# Fitting an antibody to a DUF2969 protein

A phenylalanine on a helix, flanked by an aspartate and close to a leucine from a nearby strand, marks the site this antibody Fv is designed against. The target is a DUF2969 domain-containing protein from Lactobacillaceae. Every structure and effect described here comes from computational prediction rather than measurement.

Target sequence: MSKKDKSISVTLNETKVNDQTVTEVLIGKQIIGQVIQNGDRYEAEMMSDNQPFAHSKSFDESLQEVLSAYHLHKG

Starting antibody: VH: EVQLVQSGAEVKKPGESLKISCKGSGYTSTNIWSGWVRQMPGKGLEWMGIILMGYSAIRYSPSFQGQVTISADKSITTAYLQWSSLKASDTAMYYCARSEKGRTKWYWGQGTLVTVSS VL: DIVMTQTPLSSPVTLGQPASISCRSSQSLLEGSGDTRLSWLQQRPGQPPRLLIYDVSNRFSGVPDRFSGSGAGTDFTLKISRVEAEDVGVYYCMQTVQLTSTFGGGTKVEIK

Modelled complex:
Amino acid sequence: MSKKDKSISVTLNETKVNDQTVTEVLIGKQIIGQVIQNGDRYEAEMMSDNQPFAHSKSFDESLQEVLSAYHLHKG
Amino acid sequence: EVQLVQSGAEVKKPGESLKISCKGSGYTSTNIWSGWVRQMPGKGLEWMGIILMGYSAIRYSPSFQGQVTISADKSITTAYLQWSSLKASDTAMYYCARSEKGRTKWYWGQGTLVTVSS
Amino acid sequence: DIVMTQTPLSSPVTLGQPASISCRSSQSLLEGSGDTRLSWLQQRPGQPPRLLIYDVSNRFSGVPDRFSGSGAGTDFTLKISRVEAEDVGVYYCMQTVQLTSTFGGGTKVEIK
Repeated sequence: MSKKDKSISVTLNETKVNDQTVTEVLIGKQIIGQVIQNGDRYEAEMMSDNQPFAHSKSFDESLQEVLSAYHLHKG
Repeated sequence: EVQLVQSGAEVKKPGESLKISCKGSGYTSTNIWSGWVRQMPGKGLEWMGIILMGYSAIRYSPSFQGQVTISADKSITTAYLQWSSLKASDTAMYYCARSEKGRTKWYWGQGTLVTVSS
Repeated sequence: DIVMTQTPLSSPVTLGQPASISCRSSQSLLEGSGDTRLSWLQQRPGQPPRLLIYDVSNRFSGVPDRFSGSGAGTDFTLKISRVEAEDVGVYYCMQTVQLTSTFGGGTKVEIK
């Protein structure tokens, strides 16, 4: 079945790494990015870069930065 | 006013598949969190999983991982809950709940009663 | 998963008298943003849940001011200042710090 009218499902996994809360963003079993809680901010990080590229006090905003950066929408 | 309308009650036999729906209207945002909640007869509420509809980004509660499939069709603001093979123990009321940004203000659907019996 | 413990399990109350429901979480519900993600739901007999209070103390639209919420950290309270007949039902606390939420076990409020 083509991907034209279907979303590829992304899974979210919550875990702790070195006492930091981390939300991993996965396609299948591959982590494509993550959101790391650092104090009062949430850092968005792509696995290809291993560096934060966005920060927010809002988890939802930082998660959306990872999702948007991966280009899960058409275009 | 945000409104959630769930698909109608279902009577099924063990081993059958089922997909129920939750359609929303009245939203002010395009990125909506949608969750599914089970209530077994006479019991409390159990969160099953959540989806961010615009990205189809899904997290299942551990006890429901691999037991159900959550999906969404953003174009018609509809979330789905799906079983590939129902069990008698799936007999319950299923609610959808939705929140716009921040996962703070939650709106609830009317529920879908699923009865699975031989 | 964050465990939510409610007390009492049942709260029979005389009409017009106050009721108080306690909720305790196994970990802090304070999010990195500074918000505390504790909500209260009401489920009347035969009806779906409805939101009463979000973020500890914010009354949702259409909720009477006899309902109030308070607390911090891991200890939270829902108060009904003067219980009315329509307040009969089961009340749940709910945390949304985690993506997959958890609920307290419920407190049944009934008139007597």

Numbering runs sequentially along each chain instead of following an antibody scheme. Antibody residues are marked VH or VL, and all others belong to the target.

That phenylalanine is F59, and its helix also presents D60, L63, Q64 and L67. The nearby strand includes V10, L12 and E14. In the starting model, VH N31, VH W33 and VH Y55 meet the helix, the backbone of VH I58 pairs with the strand, and VL L99 touches both. Each variant is made from, and compared with, the parent sequence, meaning the best design so far.

Variant 1. With VL S33T in CDR-L1, predicted binding is essentially unchanged. The serine rests against target K57, whereas the threonine, which keeps the hydroxyl and adds a methyl group, only grazes it. VH A57 also loses its contact with L67. Neither difference appears to matter much, and the parent sequence stays as it is.

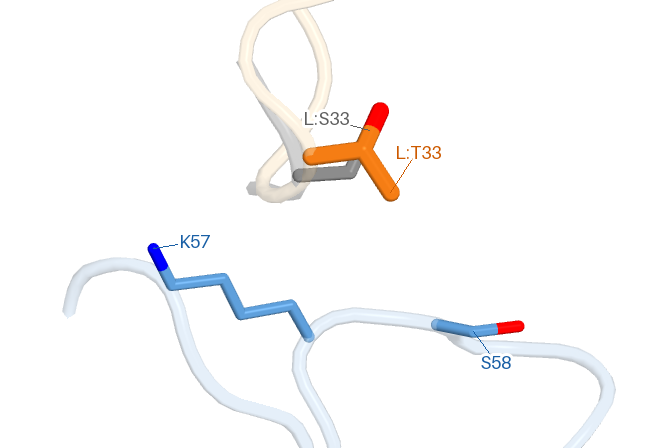
VL S33T near target K57 and S58, with the old side chain in gray, the new one in orange and target residues in blue. These views use one predicted model apiece and draw its polar contacts as dashes; only those that persist from model to model count as bonds in the text.

Variant 2. VH Y55I/I58Y, both in CDR-H2, reduces predicted binding. At VH 55, the tyrosine lies against L67, and the isoleucine reaches L63 and Q64 as well. The new tyrosine at VH 58 keeps the backbone hydrogen bonds to V10 and L12 and leans on V10. VH W33 gains F59, but packing is lost between VH N31 and Q64, VH A57 and L67, and VH R59 and L12. Those losses may outweigh the local gains, and the pair is dropped.

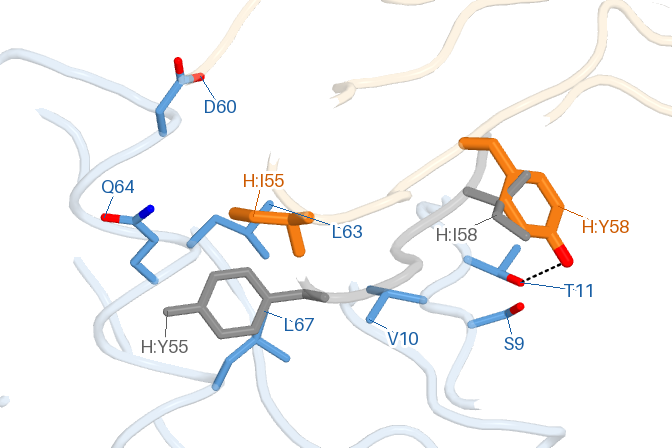
VH Y55I/I58Y with target strand residues S9 to T11 and helix residues D60, L63, Q64 and L67.

Variant 3. Combining VH S56N with VL L99F makes predicted affinity much lower. In the parent sequence, VH S56 only brushes V10, while VL L99 in CDR-L3 nestles among L12, E14 and F59. The variant cannot be placed reliably on the target, so there are no new contacts to read. A phenyl ring may be too bulky for the leucine's space, but this pair alone cannot show which mutation is responsible. Neither is kept.

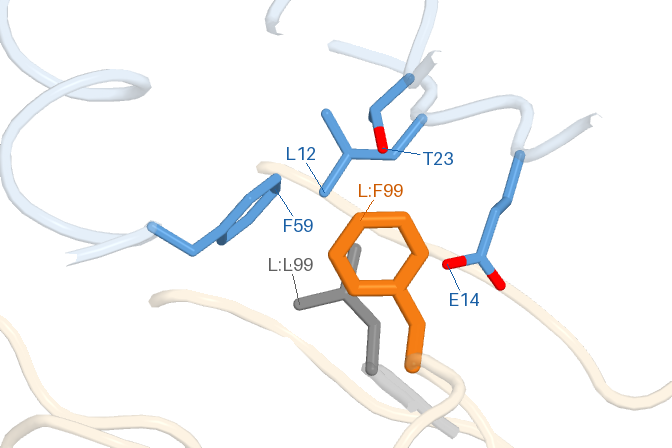
VL L99F among target L12, E14, T23 and F59.

Variant 4. VH K101N in CDR-H3 improves the modelled interface. The lysine has only a marginal contact with D60, despite their opposite charges, and the asparagine makes no consistent contact with the target. Meanwhile, VH W33 picks up packing against L12. The benefit is probably indirect, perhaps because a shorter, neutral side chain lets the neighbouring loops settle. This variant becomes the parent sequence.

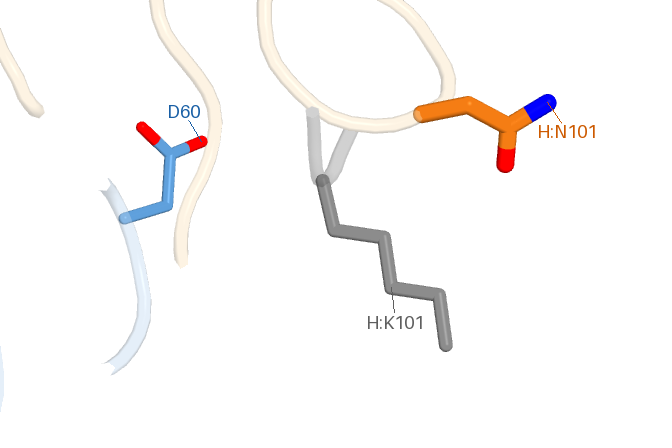
VH K101N beside target D60.

Variant 5. For VH N31Y/G102R, the predicted effect is strongly negative. The tyrosine in CDR-H1 preserves the asparagine's hydrogen bond and packing with Q64 and also touches D60. In CDR-H3, a glycine that skims D60 becomes an arginine with a salt bridge to E14. New hydrogen bonds also link VH Y55 to Q64 and VH R103 to Y42. These apparent gains do not explain the result, and both mutations are discarded.

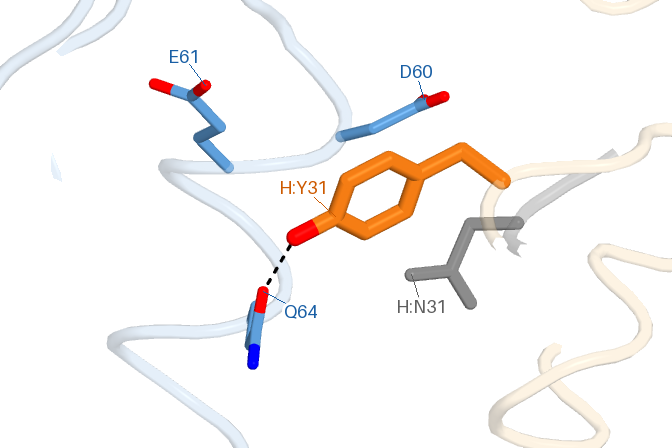
VH N31Y near target D60, E61 and Q64, with the old binder laid onto the new pose.

Variant 6. VH S56N returns with VL Q98R, and predicted binding is stronger. Where the serine hardly reaches V10, the asparagine hydrogen bonds to the backbone of I8 and pairs its own backbone with V10, extending the contact along the strand. In CDR-L3, the arginine lies against E14, which the glutamine only grazes. Its positive charge may suit that acidic neighbour, although target K16 is also close. VH L52 gains contact with Q64 too. Either mutation could account for the gain, and both enter the parent sequence.

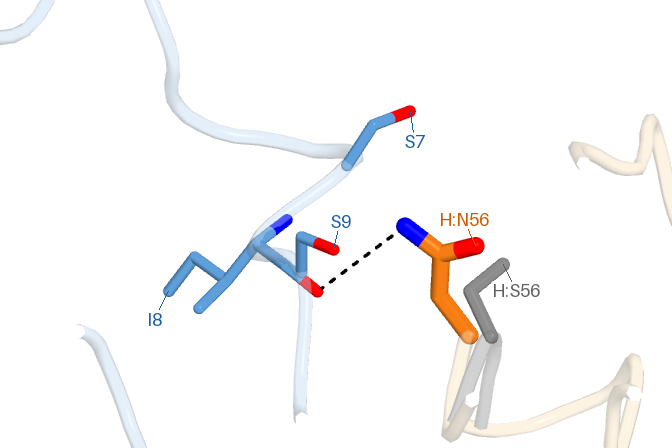
VH S56N alongside target S7, I8 and S9.

Variant 7. The reversion VH N56S, together with VL T100S, leaves predicted affinity about the same. VH 56 gives up its hydrogen bonds to I8 and V10, and VH Y55 loses Q64. In exchange, VL 100 goes from a glancing contact with E14 to a backbone hydrogen bond, and VH R59 forms a salt bridge with the same glutamate. Gains and losses may cancel, or the asparagine may contribute little. The parent sequence is retained.

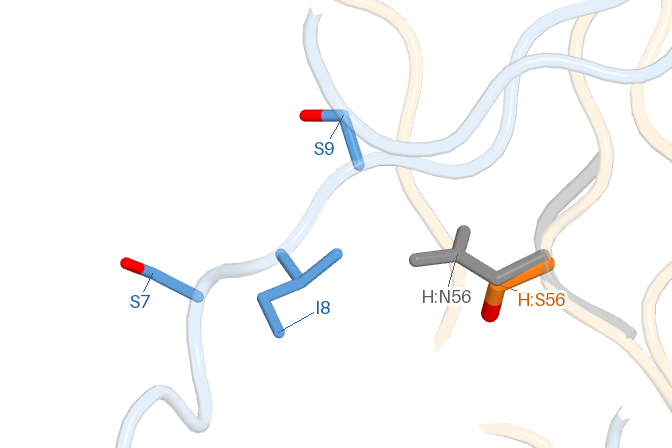
VH N56S next to target S7, I8 and S9.

Variant 8. With VH N31L alone, the modelled interface deteriorates sharply. The asparagine touches Q64 only lightly in the current parent sequence. The leucine sits against D60 instead, and VH L52 loses its contact with Q64. A plausible reading is that a larger, less polar side chain is a poor neighbour for the charged aspartate, which would also fit the tyrosine in variant 5. VH N31 stays.

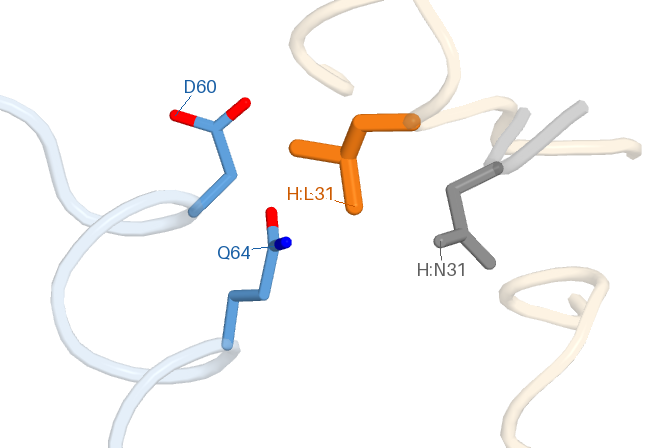
VH N31L with target D60 and Q64.

Variant 9. VH Y55D/A57I greatly reduces predicted binding. In the parent sequence, the tyrosine spreads over Q64, L67 and S68 on the helix, and the alanine fits among V10, L12 and L67. No dependable arrangement of the complex emerges for the variant. Aspartate would put a charge beside the nonpolar L67, and isoleucine could crowd a space occupied by a methyl group. Either might do the damage, and neither is carried forward.

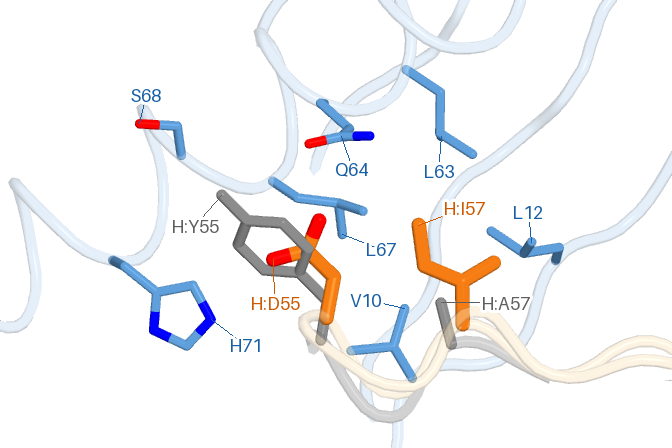
VH Y55D/A57I laid onto the earlier design's pose, near target V10, L12, L63, Q64, L67, S68 and H71.

Variant 10. VL L99F on its own makes predicted binding much weaker. The leucine contacts L12, E14 and F59 and makes a backbone hydrogen bond to E14, but with phenylalanine the antibody's placement becomes uncertain. Both side chains are hydrophobic, so the likely problem is size and shape: a rigid ring may not fit where strand meets helix. This mutation could also account for variant 3, and the leucine is kept.

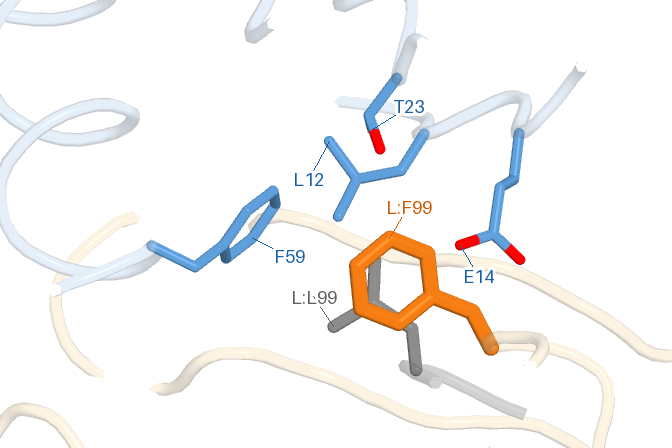
VL L99F with target L12, E14, T23 and F59 around it.

Variant 11. VL L99F/T100P has a strongly negative predicted effect. Along with the leucine's contacts to L12, E14 and F59, it alters a position that just reaches E14. Again the complex is too uncertain to interpret. Proline restricts the backbone and removes its amide hydrogen, and although its own effect is unknown, it does not rescue the phenylalanine. The parent sequence stands.

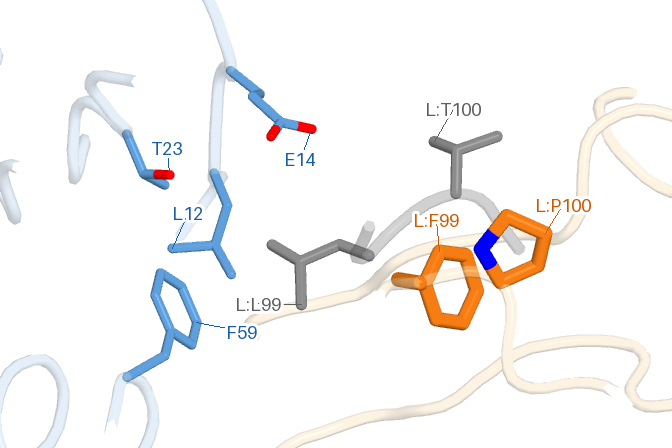
VL L99F/T100P facing target L12, E14, T23 and F59.

Variant 12. With VH L52F/R103W, predicted affinity is far lower. Beforehand, the CDR-H2 leucine rests on Q64 and the CDR-H3 arginine on F59. Afterwards, there is no trustworthy model of how the proteins meet. Aromatic rings may be hard to accommodate this close to the helix, and losing a positive charge near D60 may also cost something. The effects cannot be separated, and both mutations are dropped.

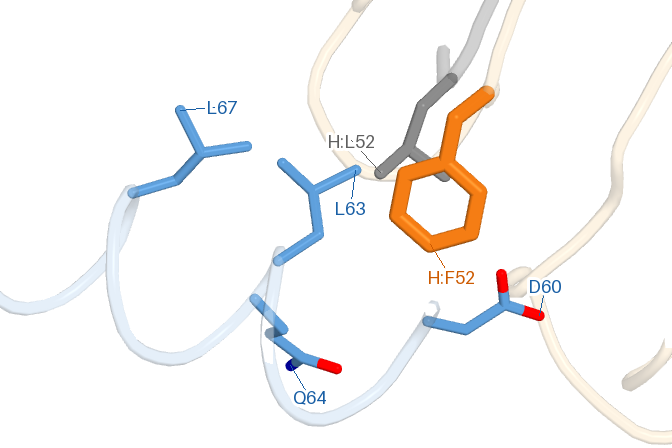
VH L52F near target D60, L63, Q64 and L67.

Variant 13. VH Y55K with VL R98Y leaves predicted binding greatly reduced. The lysine hydrogen bonds to Q64 and lies along Q64 and L67, but lacks the tyrosine's contact with S68. The new tyrosine at VL 98 keeps E14, adds T21 and removes the like-charge pairing with K16. Elsewhere, VH L52 loses Q64 and VH N56 loses its bond to I8. Removing the ring from the helix or the positive charge from beside E14 could each be responsible. Neither mutation is adopted.

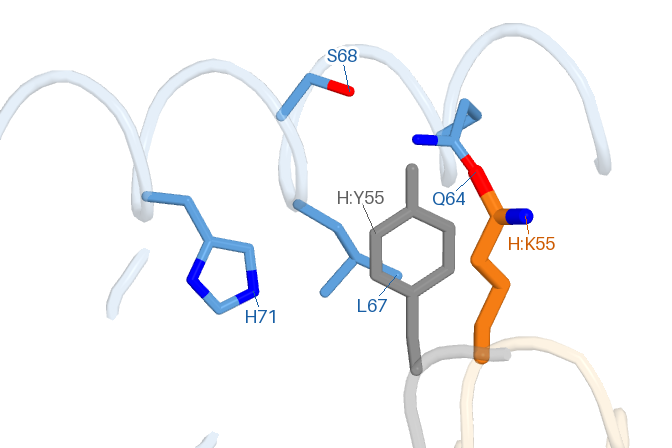
VH Y55K against target Q64, L67, S68 and H71.

Variant 14. VH S34M is paired with VL S33T, and predicted affinity is higher. VH 34, next to VH W33, has no consistent target contact as either serine or methionine. At VL 33, a serine that only skims D40 and K57 becomes a threonine nestled against D40, Y42 and K57. Because VL S33T alone is neutral in variant 1, the gain may depend on the methionine, perhaps supporting CDR-H1 from within, or on the mutations acquired since. Both join the parent sequence.

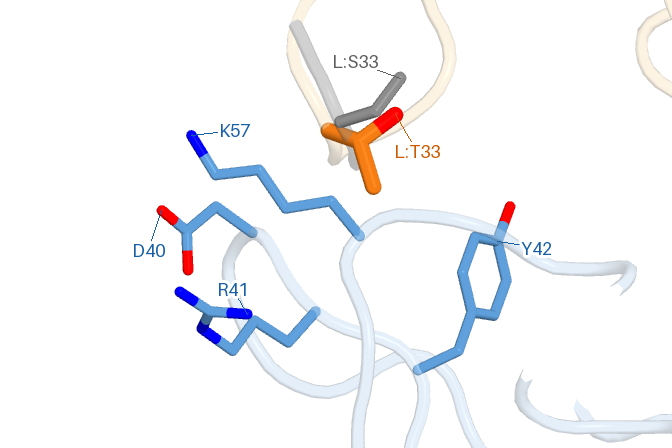
VL S33T among target D40, R41, Y42 and K57.

Variant 15. After VH I32D/N56S, predicted binding is about the same. Neither residue at VH 32 steadily engages the target. Serine at VH 56 keeps the backbone pairing with V10 but loses the asparagine's hydrogen bonds to I8 and S9. Polar contacts appear from VH N101 to Q64 and from VH G102 and VH R103 to D60, while VH W33 loses L12 and F59 and VH Y55 loses Q64. The exchange seems roughly even, and the parent sequence is kept.

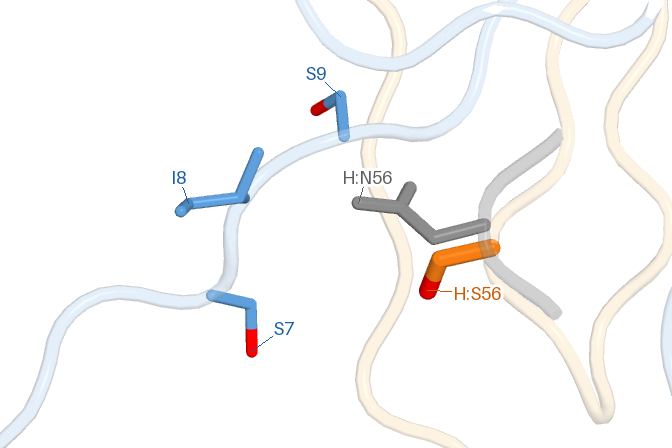
VH N56S beside target loop residues S7, I8 and S9.

The best design overall is variant 14, carrying VH S34M/S56N/K101N and VL S33T/Q98R. Its predicted binding is much stronger than that of the starting antibody, though confidence in the modelled interface is moderate.

Final antibody: VH: EVQLVQSGAEVKKPGESLKISCKGSGYTSTNIWMGWVRQMPGKGLEWMGIILMGYNAIRYSPSFQGQVTISADKSITTAYLQWSSLKASDTAMYYCARSENGRTKWYWGQGTLVTVSS VL: DIVMTQTPLSSPVTLGQPASISCRSSQSLLEGTGDTRLSWLQQRPGQPPRLLIYDVSNRFSGVPDRFSGSGAGTDFTLKISRVEAEDVGVYYCMQTVRLTSTFGGGTKVEIK

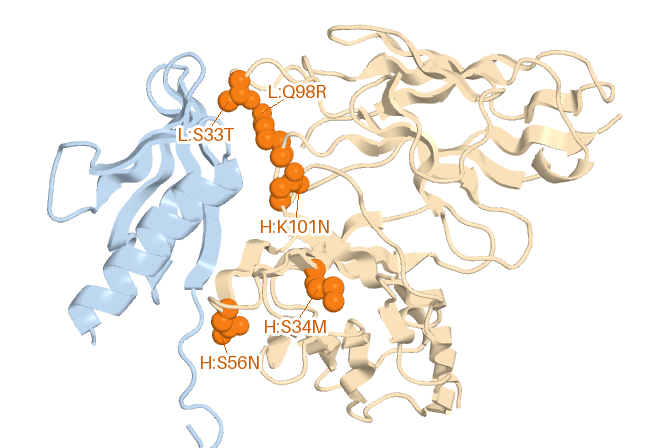
The whole final complex, with the target in pale blue, the binder in pale orange and side chains that differ from the start as orange spheres.

The predictions favor a binder that holds the target's strand and helix together. Along the strand, VH N56 and VH I58 supply backbone hydrogen bonds, a small VH A57 fits against V10 and L12, and VH R59 bonds to L12 and N13. On the helix, the best design uses aromatic side chains: VH W33 covers F59, D60 and L63 while reaching across to L12, and VH Y55 spans Q64 to H71. Leucine is preferred at VL 99, between L12 and F59, and a small polar asparagine at VH 31, beside Q64.

Around this core, the predictions favor asparagine over lysine at VH 101. VL R98 near E14, VL T33 near Y42 and VH M34 belong to favorable pairs, with their individual value unresolved, and VH 56 appears to accept serine or asparagine.

The clearest things to avoid are phenylalanine at VL 99 and leucine at VH 31. Replacing VH Y55, or adding bulk at VH 52, 57, 102 or 103, also accompanies weaker predicted binding, though these are only tested alongside other mutations. Extra contacts alone are a poor guide on this target, since a variant can gain them and still have much lower predicted affinity.